Researcher: The target is methylated-DNA--protein-cysteine methyltransferase, with this sequence: MNKKSFKDKVLEIVANIPKGSTMTYKEVAIAAKSPRAFRAVGTIMAHNFNPKIPCHRVIKSSGQIGNYNRGGERKKQAILKQEKAI

The starting antibody Fv, numbered sequentially along each chain, is: VH: EVQLVQSGAEVKKPGSSVKVSCKASGGSFGFNFYSWVRQAPGQGLEWMGGIWLLVDVINYAQKFQGRVTITADESTSTAYMELSSLRSEDTAVYYCARLPFGANSNPIWGQGTLVTVSS VL: NFMLTQPHSVSESPGKTVTISCTRSSGSIGDDYVYWYQQRPGSAPTTVIYRNSERPSGVPDRFSGSIDSSSNSASLTISGLKTEDEADYYCQSSELDRYAYVFGGGTKLTVL

The two are predicted to dock like this:
């Protein structure tokens, strides 16, 4: 049985963030059992264009929304408000 | 909305075991980290351990290591805590809780289960 | 690995302001979010502050939370004290990278 890659773990974790919730990049890295790898989580999110993966639900640990590869920070904020996550 | 409903109060003899259940409603059971927290009479809240099925994590506080076993059944959305080798000082209310891990998730507490250990 | 230390009890008169401290023994208070719970006798805890300073819906704005890196502590401040605020209060933080939670010892608030 092959172990899941870090990228696959991250995508699975993010795919399971329910509507109305968020996680920080640091929290996703911790959940993927690589607590220091939060920049790598950011890179994975930036390169994800699969709409089934709700990467807009991943935000900075400061509480700031952060960038979004499908329309930028304002679009991400609007989606999160519509989802009642913020 | 998520609710946590626990099994009923129990009276146990020293040396026995108790198993408390915690049924979650509202879906996403495997996504959430469910914890057990106890409170002896007149005492504070004490984290015992927790389980997170999404990432295959079960963790215990050092004080309870070796006596506590936490499990879950995703098909029934139910977490369990079993405490063995009971002593009178284990008399407490045992809470299950969804403690915070994701942003914007409010903590959710079960109603508590009184376990009384007496001879 | 760290402890959260709270005063055992505090008391104050109605209408006044009380602050309950929560001091972290090692590492930084800012490393993990702090939550505050109110607990009345016979009841499960309820959240009055989450993520250091945010209030859940239904919690009056006279409840506020803060952190202070210089003293390595969090504080719960209740202004305009009411008799209904009499309860036990717990701070809670985390060692999320170890999948663990830490509670303070609790503070009994008496409103005279």
């Amino acid at each position: 049985m092959n172990k899941k890659s870090f990228k696959d773990k991250v995508l699975e974790i993010v795919a399971n963030i329910p509507k109305g919730s968020t996680m920080t990049y640091k929290e996703v890295a911790i959940a993927a059992k690589s607590p220091r790898a939060f920049r790598a989580v950011g890179t994975i999110m930036a390169h994800n264009f699969n709409p089934k993966i709700p990467c807009h639900r991943v935000i900075k640990s400061s509480g700031q929304i952060g960038n979004y590869n499908r329309g930028g920070e304002r679009k991400k904020q609007a989606i999160l408000k519509q989802e009642k996550a913020i | 909305e998520v609710q946590l409903v626990q099994s009923g109060a129990e009276v146990k003899k020293p040396g026995s075991s108790v198993k408390v259940s915690c049924k979650a409603s509202g879906g996403s059971f495997g996504f959430n980290f469910y914890s057990w927290v106890r409170q002896a009479p007149g005492q504070g809240l004490e984290w015992m351990g927790g389980i997170w099925l999404l990432v295959d994590v079960i963790n215990y506080a050092q004080k309870f290591q070796g006596r506590v076993t936490i499990t879950a059944d995703e098909s029934t959305s139910t977490a369990y805590m079993e405490l063995s080798s009971l002593r009178s000082e284990d008399t407490a209310v045992y809470y299950c809780a969804r403690l915070p891990f994701g942003a914007n998730s409010n903590p959710i507490w079960g109603q508590g289960t009184l376990v009384t250990v007496s001879s | 690995n760290f402890m959260l230390t709270q005063p055992h009890s505090v008391s104050e008169s109605p209408g006044k302001t009380v602050t309950i401290s929560c001091t972290r023994s090692s590492g930084s208070i800012g490393d993990d979010y702090v939550y505050w719970y109110q607990q009345r006798p016979g009841s499960a805890p309820t959240t009055v502050i989450y993520r250091n300073s945010e209030r859940p819906s239904g919690v009056p704005d006279r409840f506020s939370g803060s952190i202070d890196s210089s003293s390595n502590s969090a504080s719960l401040t209740i202004s305009g004290l009411k008799t209904e605020d009499e309860a036990d209060y717990y701070c809670q933080s985390s060692e999320l990278d170890r999948y663990a939670y830490v509670f303070g010892g609790g503070t009994k608030l008496t409103v005279l």

Modeller: Every structure and binding outcome here is a prediction, with no measurement behind it.

Researcher: VH Asn104 in CDR-H3 only grazes target Gly20, Thr22 and Ala85. Could N104L give the binder a tighter hold?

Modeller: No, a far looser hold is predicted, so the starting design remains the baseline. The mutant has no reliable pose. Possibly this spot needs a polar side chain, since leucine's cannot hydrogen-bond.

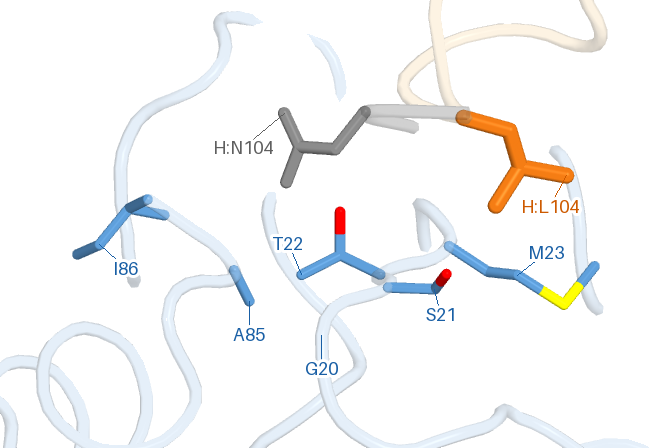
VH N104L near target Gly20, Thr22 and Ala85, with the old side chain gray, the new one orange and target residues blue. Here and below, any dashes link polar atoms that lie close in one sampled model; the text goes by what most predictions agree on, which may be fewer bonds.

Researcher: VH Gly102 in CDR-H3 lightly touches target Thr22, Met23 and Glu27. Does the G102S mutant bind more tightly than the baseline?

Modeller: Yes, it is predicted to, and it becomes the baseline. Serine makes the same light contacts, while the VH Ala103 backbone gains a hydrogen bond to target Glu27. Replacing flexible glycine may steady the loop.

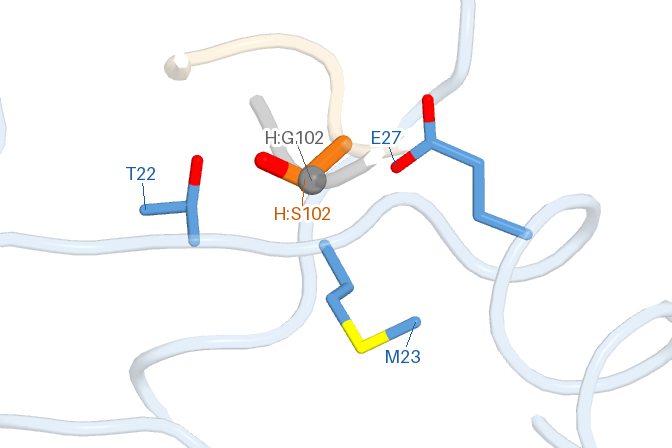
VH G102S beside target Thr22, Met23 and Glu27.

Researcher: VL Leu96 in CDR-L3 just brushes target Ile30. How does L96F affect the thermodynamic favourability of binding?

Modeller: Computed favourability drops sharply, so leucine stays. No trustworthy pose emerges. The ring may be too bulky, though leucine's slight contact hardly explains so large a loss.

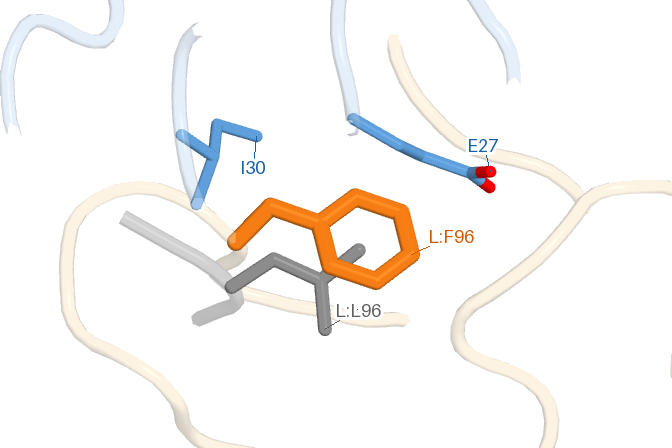
VL L96F near target Glu27 and Ile30.

Researcher: VH Val55 in CDR-H2 rests against target Ile13 and Ala31, and its backbone hydrogen-bonds to target Lys33. Should I worry that V55S might wreck binding?

Modeller: No, it is predicted to enhance binding and joins the baseline. Serine sits against target Ala31 and hydrogen-bonds to its backbone, while the VH Asp56 backbone takes over the bond to target Lys33. VH Leu54 reaches target Met23, VH Phe31 trades target Asn16 for Ser21, and VH Ala103 loses its bond to target Glu27. A small hydroxyl probably suits the exposed backbone at this helix end.

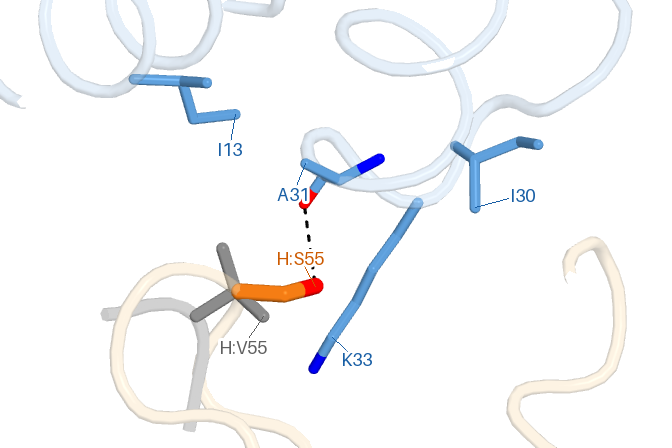
VH V55S among target Ile13, Ala31 and Lys33.

Researcher: VH Leu54 in CDR-H2 nestles against target Ile13, Asn16 and Met23. What would you expect from L54S?

Modeller: Expect much weaker binding, so the baseline keeps leucine. The mutant cannot be placed with confidence. Serine is probably too small and polar to cover this largely hydrophobic patch.

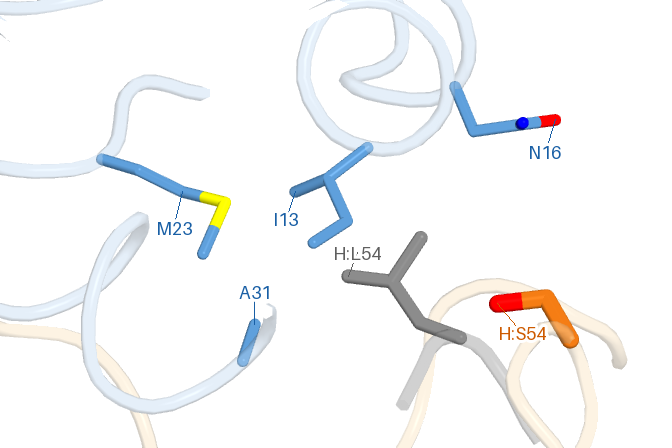
VH L54S laid onto the baseline's pose, near target Ile13, Asn16 and Met23.

Researcher: VH Phe101 in CDR-H3 lies against target Met23, Glu27 and Ile30, and VL Asp97 in CDR-L3 against target Ile30 and Pro35. Could VH F101H with VL D97E tighten the hold?

Modeller: No, the modelled hold is looser, and neither is kept. Glutamate preserves aspartate's contacts, but histidine only skims target Glu27. VH Leu54 loses target Met23, and VL Tyr99 shifts its hydrogen bond from the backbone of target Ile30 to that of Ala31. Lost phenylalanine packing is the likelier cause, though the mutations are not separated.

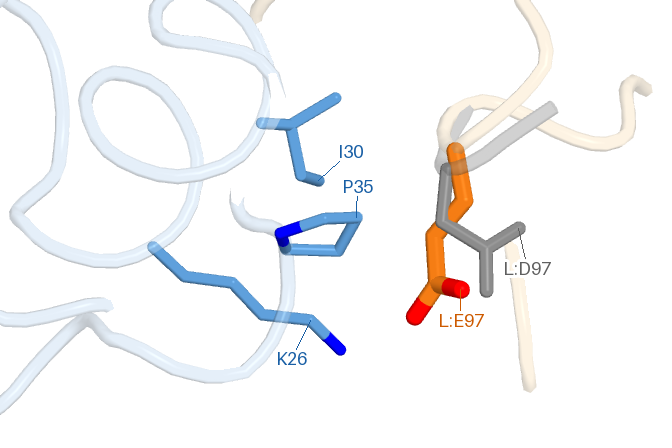
VL D97E near target Lys26, Ile30 and Pro35.

Researcher: VH Ala103 in CDR-H3 now only grazes target Glu27. Does the A103S mutant bind more tightly than the baseline?

Modeller: No, predicted binding is about as tight, so alanine stays. Serine hydrogen-bonds to target Thr22 and, through its backbone, to target Glu27. However, VH Asn104 loses the bond it has by now formed with target Thr22, so the changes may cancel.

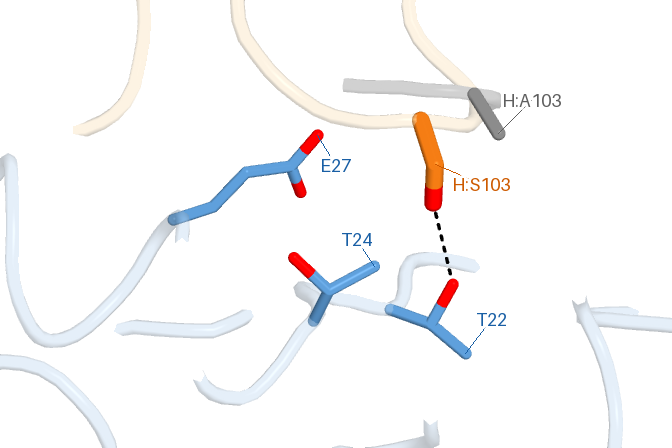
VH A103S beside target Thr22, Thr24 and Glu27.

Researcher: VH Ser55 bonds to the backbone of target Ala31, and VH Ser102 brushes target Thr22 and Glu27. How do S55V and S102L together affect the favourability of binding?

Modeller: It falls steeply in the prediction, and both serines stay. Valine restores its earlier contacts at the expense of those that came with serine, while leucine leans on target Met23. The reversion probably accounts for some of the loss, and leucine's bulk may add to it.

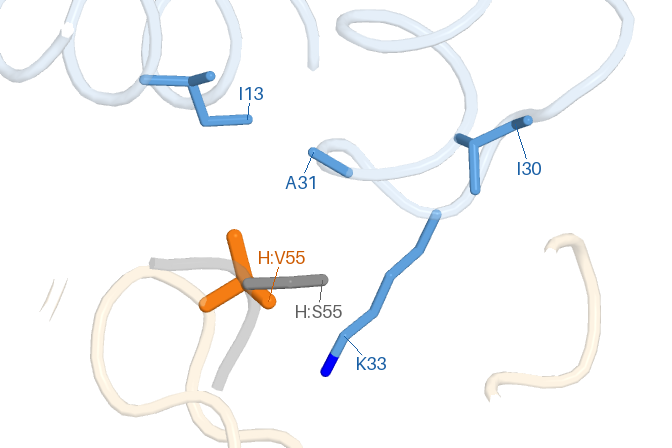
VH S55V among target Ile13, Ala31 and Lys33.

Researcher: Beside VH Ser55, which holds target Ala31, the VH Asp56 backbone bonds to target Lys33. I'm worried S55V with D56E might wreck binding. Should I be?

Modeller: Yes, binding is predicted to worsen, so the baseline stands. Valine contacts target Ala31 and Lys33 and reclaims the backbone bond to that lysine, which glutamate scarcely touches. Losing serine's hydrogen bond plausibly hurts, but glutamate's share is unclear.

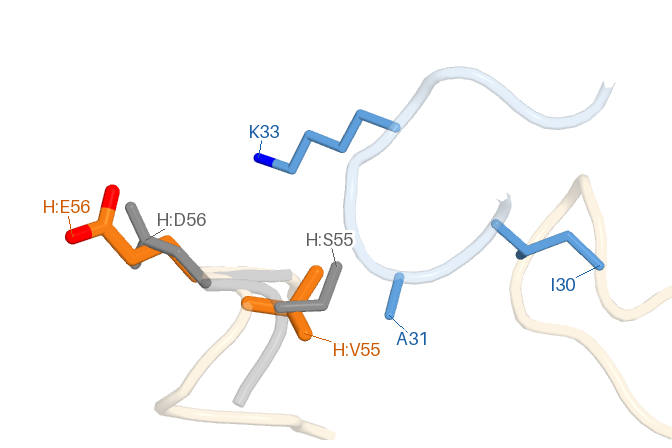
VH S55V and D56E near target Ile30, Ala31 and Lys33.

Researcher: VH Ser102 has only glancing contact with target Thr22 and Glu27. What would you expect from S102T?

Modeller: Expect roughly unchanged binding, with serine retained. Threonine settles against target Met23 and Glu27, but VH Phe101 loses its packing on that methionine. One contact seems simply to replace another.

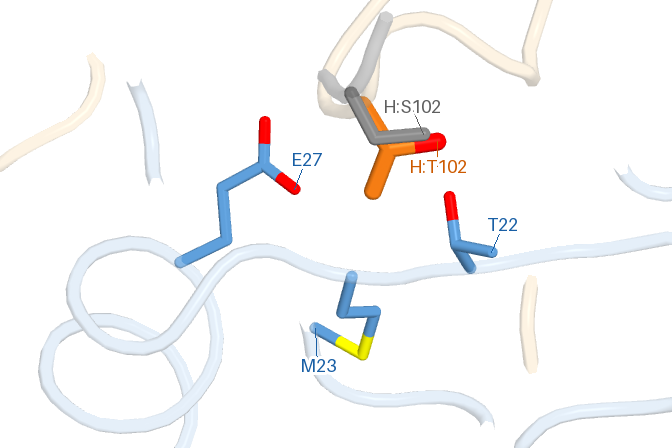
VH S102T beside target Thr22, Met23 and Glu27.

Researcher: VH Asp56 in CDR-H2 hydrogen-bonds to target Lys33 through its own backbone. Could D56F give a tighter hold?

Modeller: No, the computed hold is much looser, and aspartate stays. Phenylalanine hardly reaches target Lys33 and the bond disappears. VH Phe101 also loses target Met23, although VH Ala103 bonds to target Glu27. Aspartate may support the loop's shape, and its negative charge may suit the nearby lysine.

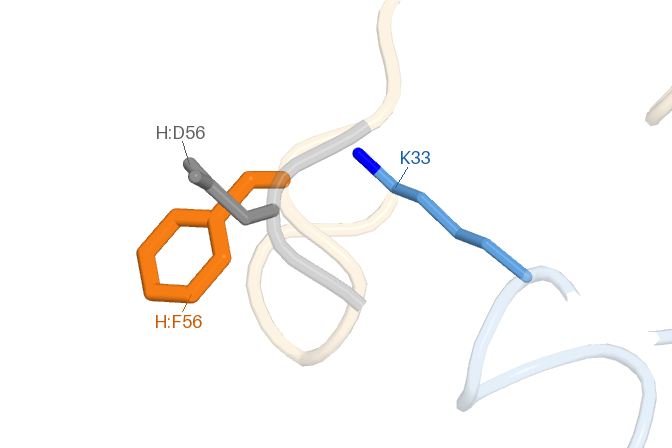
VH D56F beside target Lys33.

Researcher: VH Phe31 in CDR-H1 covers target Ile17, Pro18, Ser21 and Met23, and VH Asn104 hydrogen-bonds to target Thr22. Does a mutant with F31K and N104Q bind more tightly than the baseline?

Modeller: No, far less tightly by prediction, so both are dropped. There is no dependable pose to inspect. Putting a charge on a mostly nonpolar patch is a plausible cause, but the longer glutamine could also contribute.

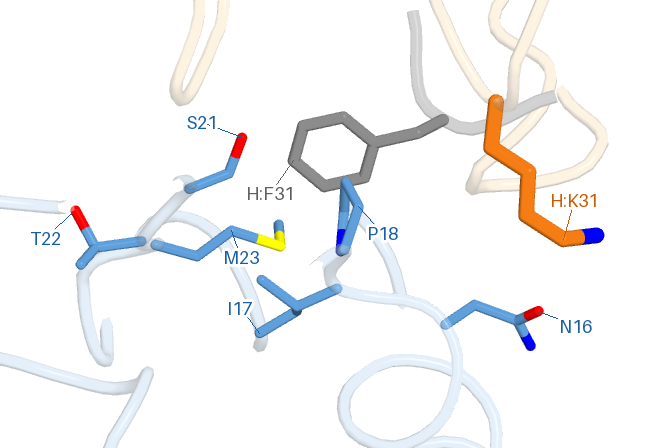
VH F31K laid onto the baseline's pose, near target Ile17, Pro18, Ser21 and Met23.

Researcher: With VH Ser55 bonded to target Ala31 and VH Ser102 skimming target Thr22 and Glu27, how does S55V plus S102T affect the favourability of binding?

Modeller: Predicted favourability goes down, leaving the baseline unchanged. Threonine meets target Met23 and Glu27, while valine regains target Ile13 and Lys33 but lacks serine's bond. Since S102T alone is about neutral, valine is the likely culprit.

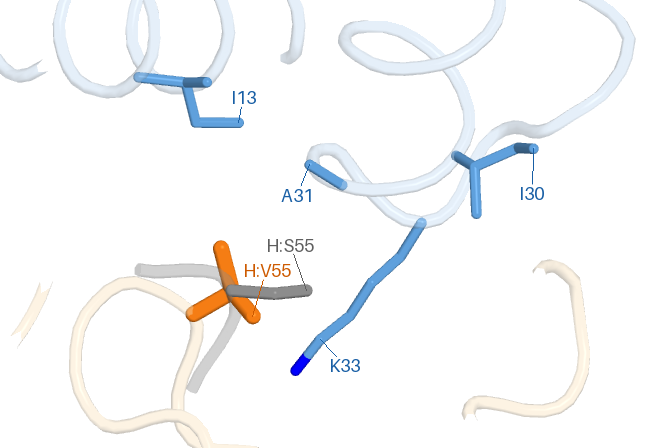
VH S55V near target Ile13, Ile30, Ala31 and Lys33.

Researcher: VH Ala103 makes marginal contact with target Glu27. Should I worry about A103G wrecking binding?

Modeller: No, it seems to leave predicted binding alone, and alanine is retained. Glycine brushes target Thr22 and Glu27 with no changes elsewhere, suggesting the methyl group contributes little.

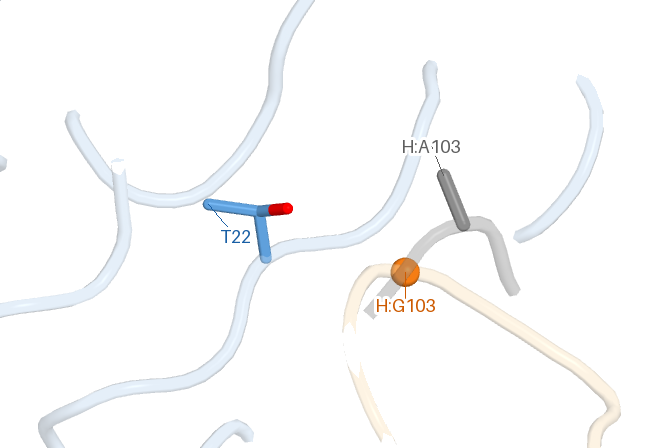
VH A103G beside target Thr22.

Researcher: VH Phe101 presses against target Met23, Glu27 and Ile30. What would you expect from F101K?

Modeller: Expect far weaker binding, so phenylalanine stays. No convincing pose is found. Lysine could in principle pair with target Glu27, but this result and the histidine mutant suggest that a hydrophobic ring matters more here.

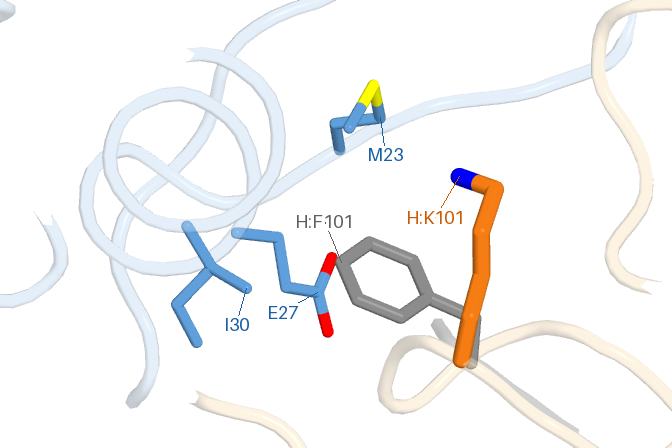
VH F101K laid onto the baseline's pose, near target Met23, Glu27 and Ile30.

Researcher: VH Trp52 in CDR-H2 rests on target Ala31. Could W52M tighten the hold?

Modeller: No, a much looser hold is predicted, and tryptophan stays. Methionine scarcely reaches target Ala31, and VH Ser55 stops packing there too. The contacts of VH Phe31, Leu54 and Phe101 also shift, so the broad, rigid ring may organize its neighbours.

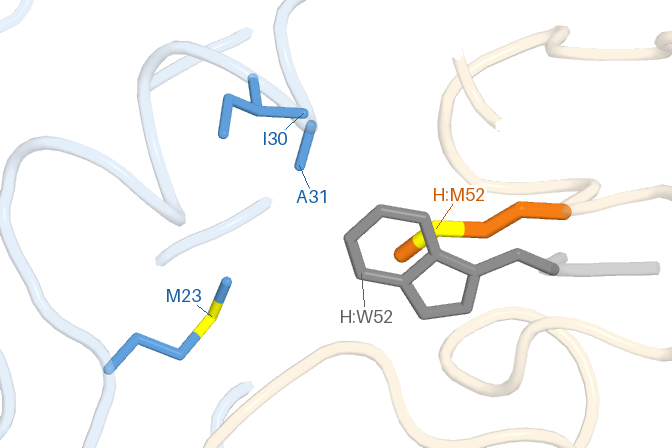
VH W52M near target Met23, Ile30 and Ala31.

Researcher: VH Gly30 in CDR-H1 has no consistent target contact, while VH Asn104 hydrogen-bonds to target Thr22. Does a mutant with G30R and N104S bind more tightly than the baseline?

Modeller: Yes, more tightly in the prediction, and both enter the baseline. Arginine forms a salt bridge with target Glu12. Serine fits against target Ser21 and Thr22, hydrogen-bonding to the threonine's side chain and backbone. Charge pairing and a closer polar fit could each help, but neither mutation can be credited alone.

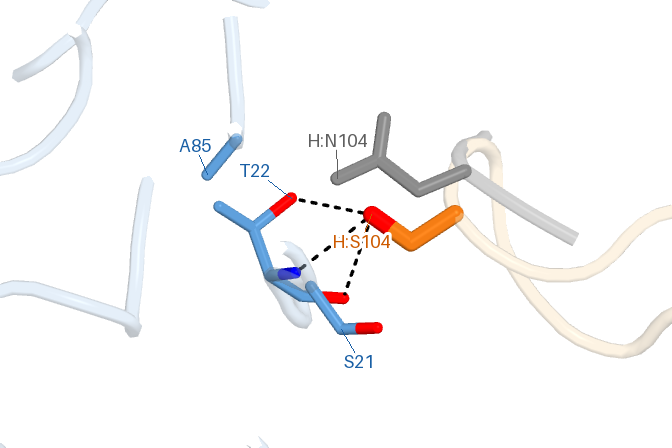
VH N104S beside target Ser21, Thr22 and Ala85.

Researcher: VH Ser102 still lightly touches target Thr22 and Glu27. How does S102K affect the favourability of binding?

Modeller: Computed favourability falls a long way, so serine stays. Lysine lies against target Glu27 without forming a salt bridge. VH Phe101 and Ala103 gain contacts, but VH Ser104 loses a bond to target Thr22, VH Leu54 leaves target Met23, and VH Val57 leaves target Lys33. The long side chain may push the interface out of register.

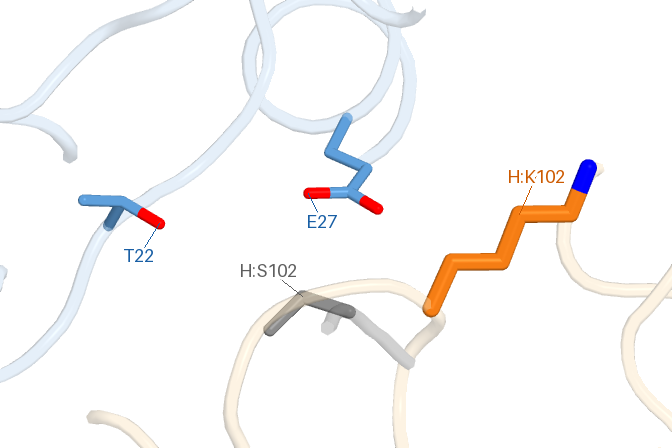
VH S102K beside target Thr22 and Glu27.

Researcher: Which design is best overall?

Modeller: The one carrying VH G30R, V55S, G102S and N104S, which has a confidently modelled interface and is predicted to bind far better than the start. Its sequence is: VH: EVQLVQSGAEVKKPGSSVKVSCKASGGSFRFNFYSWVRQAPGQGLEWMGGIWLLSDVINYAQKFQGRVTITADESTSTAYMELSSLRSEDTAVYYCARLPFSASSNPIWGQGTLVTVSS VL: NFMLTQPHSVSESPGKTVTISCTRSSGSIGDDYVYWYQQRPGSAPTTVIYRNSERPSGVPDRFSGSIDSSSNSASLTISGLKTEDEADYYCQSSELDRYAYVFGGGTKLTVL

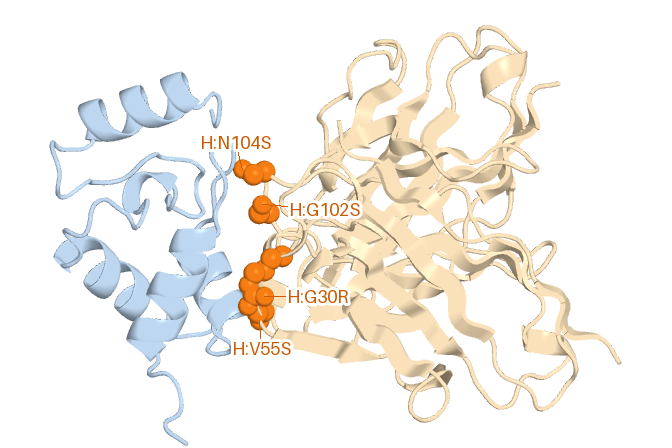
The whole final complex, with the target pale blue, the binder pale orange and side chains that differ from the start as orange spheres.

Researcher: What does this target want from a binder?

Modeller: The predictions favor hydrophobic side chains at the centre: VH Phe31 over target Ile17, Pro18 and Met23, VH Trp52 on target Ala31, VH Leu54 on target Ile13 and Met23, and VH Phe101 on that same methionine.

Around them, they favor small hydroxyl side chains: VH Ser55 for the backbone of target Ala31, and serine or threonine at VH 102. VH Arg30 facing target Glu12 and VH Ser104 facing target Thr22 are supported as a pair. VH Asp56 and Val57 hold target Lys33, VL Asp97 and Tyr99 cover target Ile30, and VH 103 tolerates alanine, serine or glycine.

The predictions argue against shrinking or charging the hydrophobic residues, returning VH 55 to valine, or placing bulky side chains at VH 56, 102 and 104 or VL 96. They also suggest judging any new contact by what it displaces elsewhere.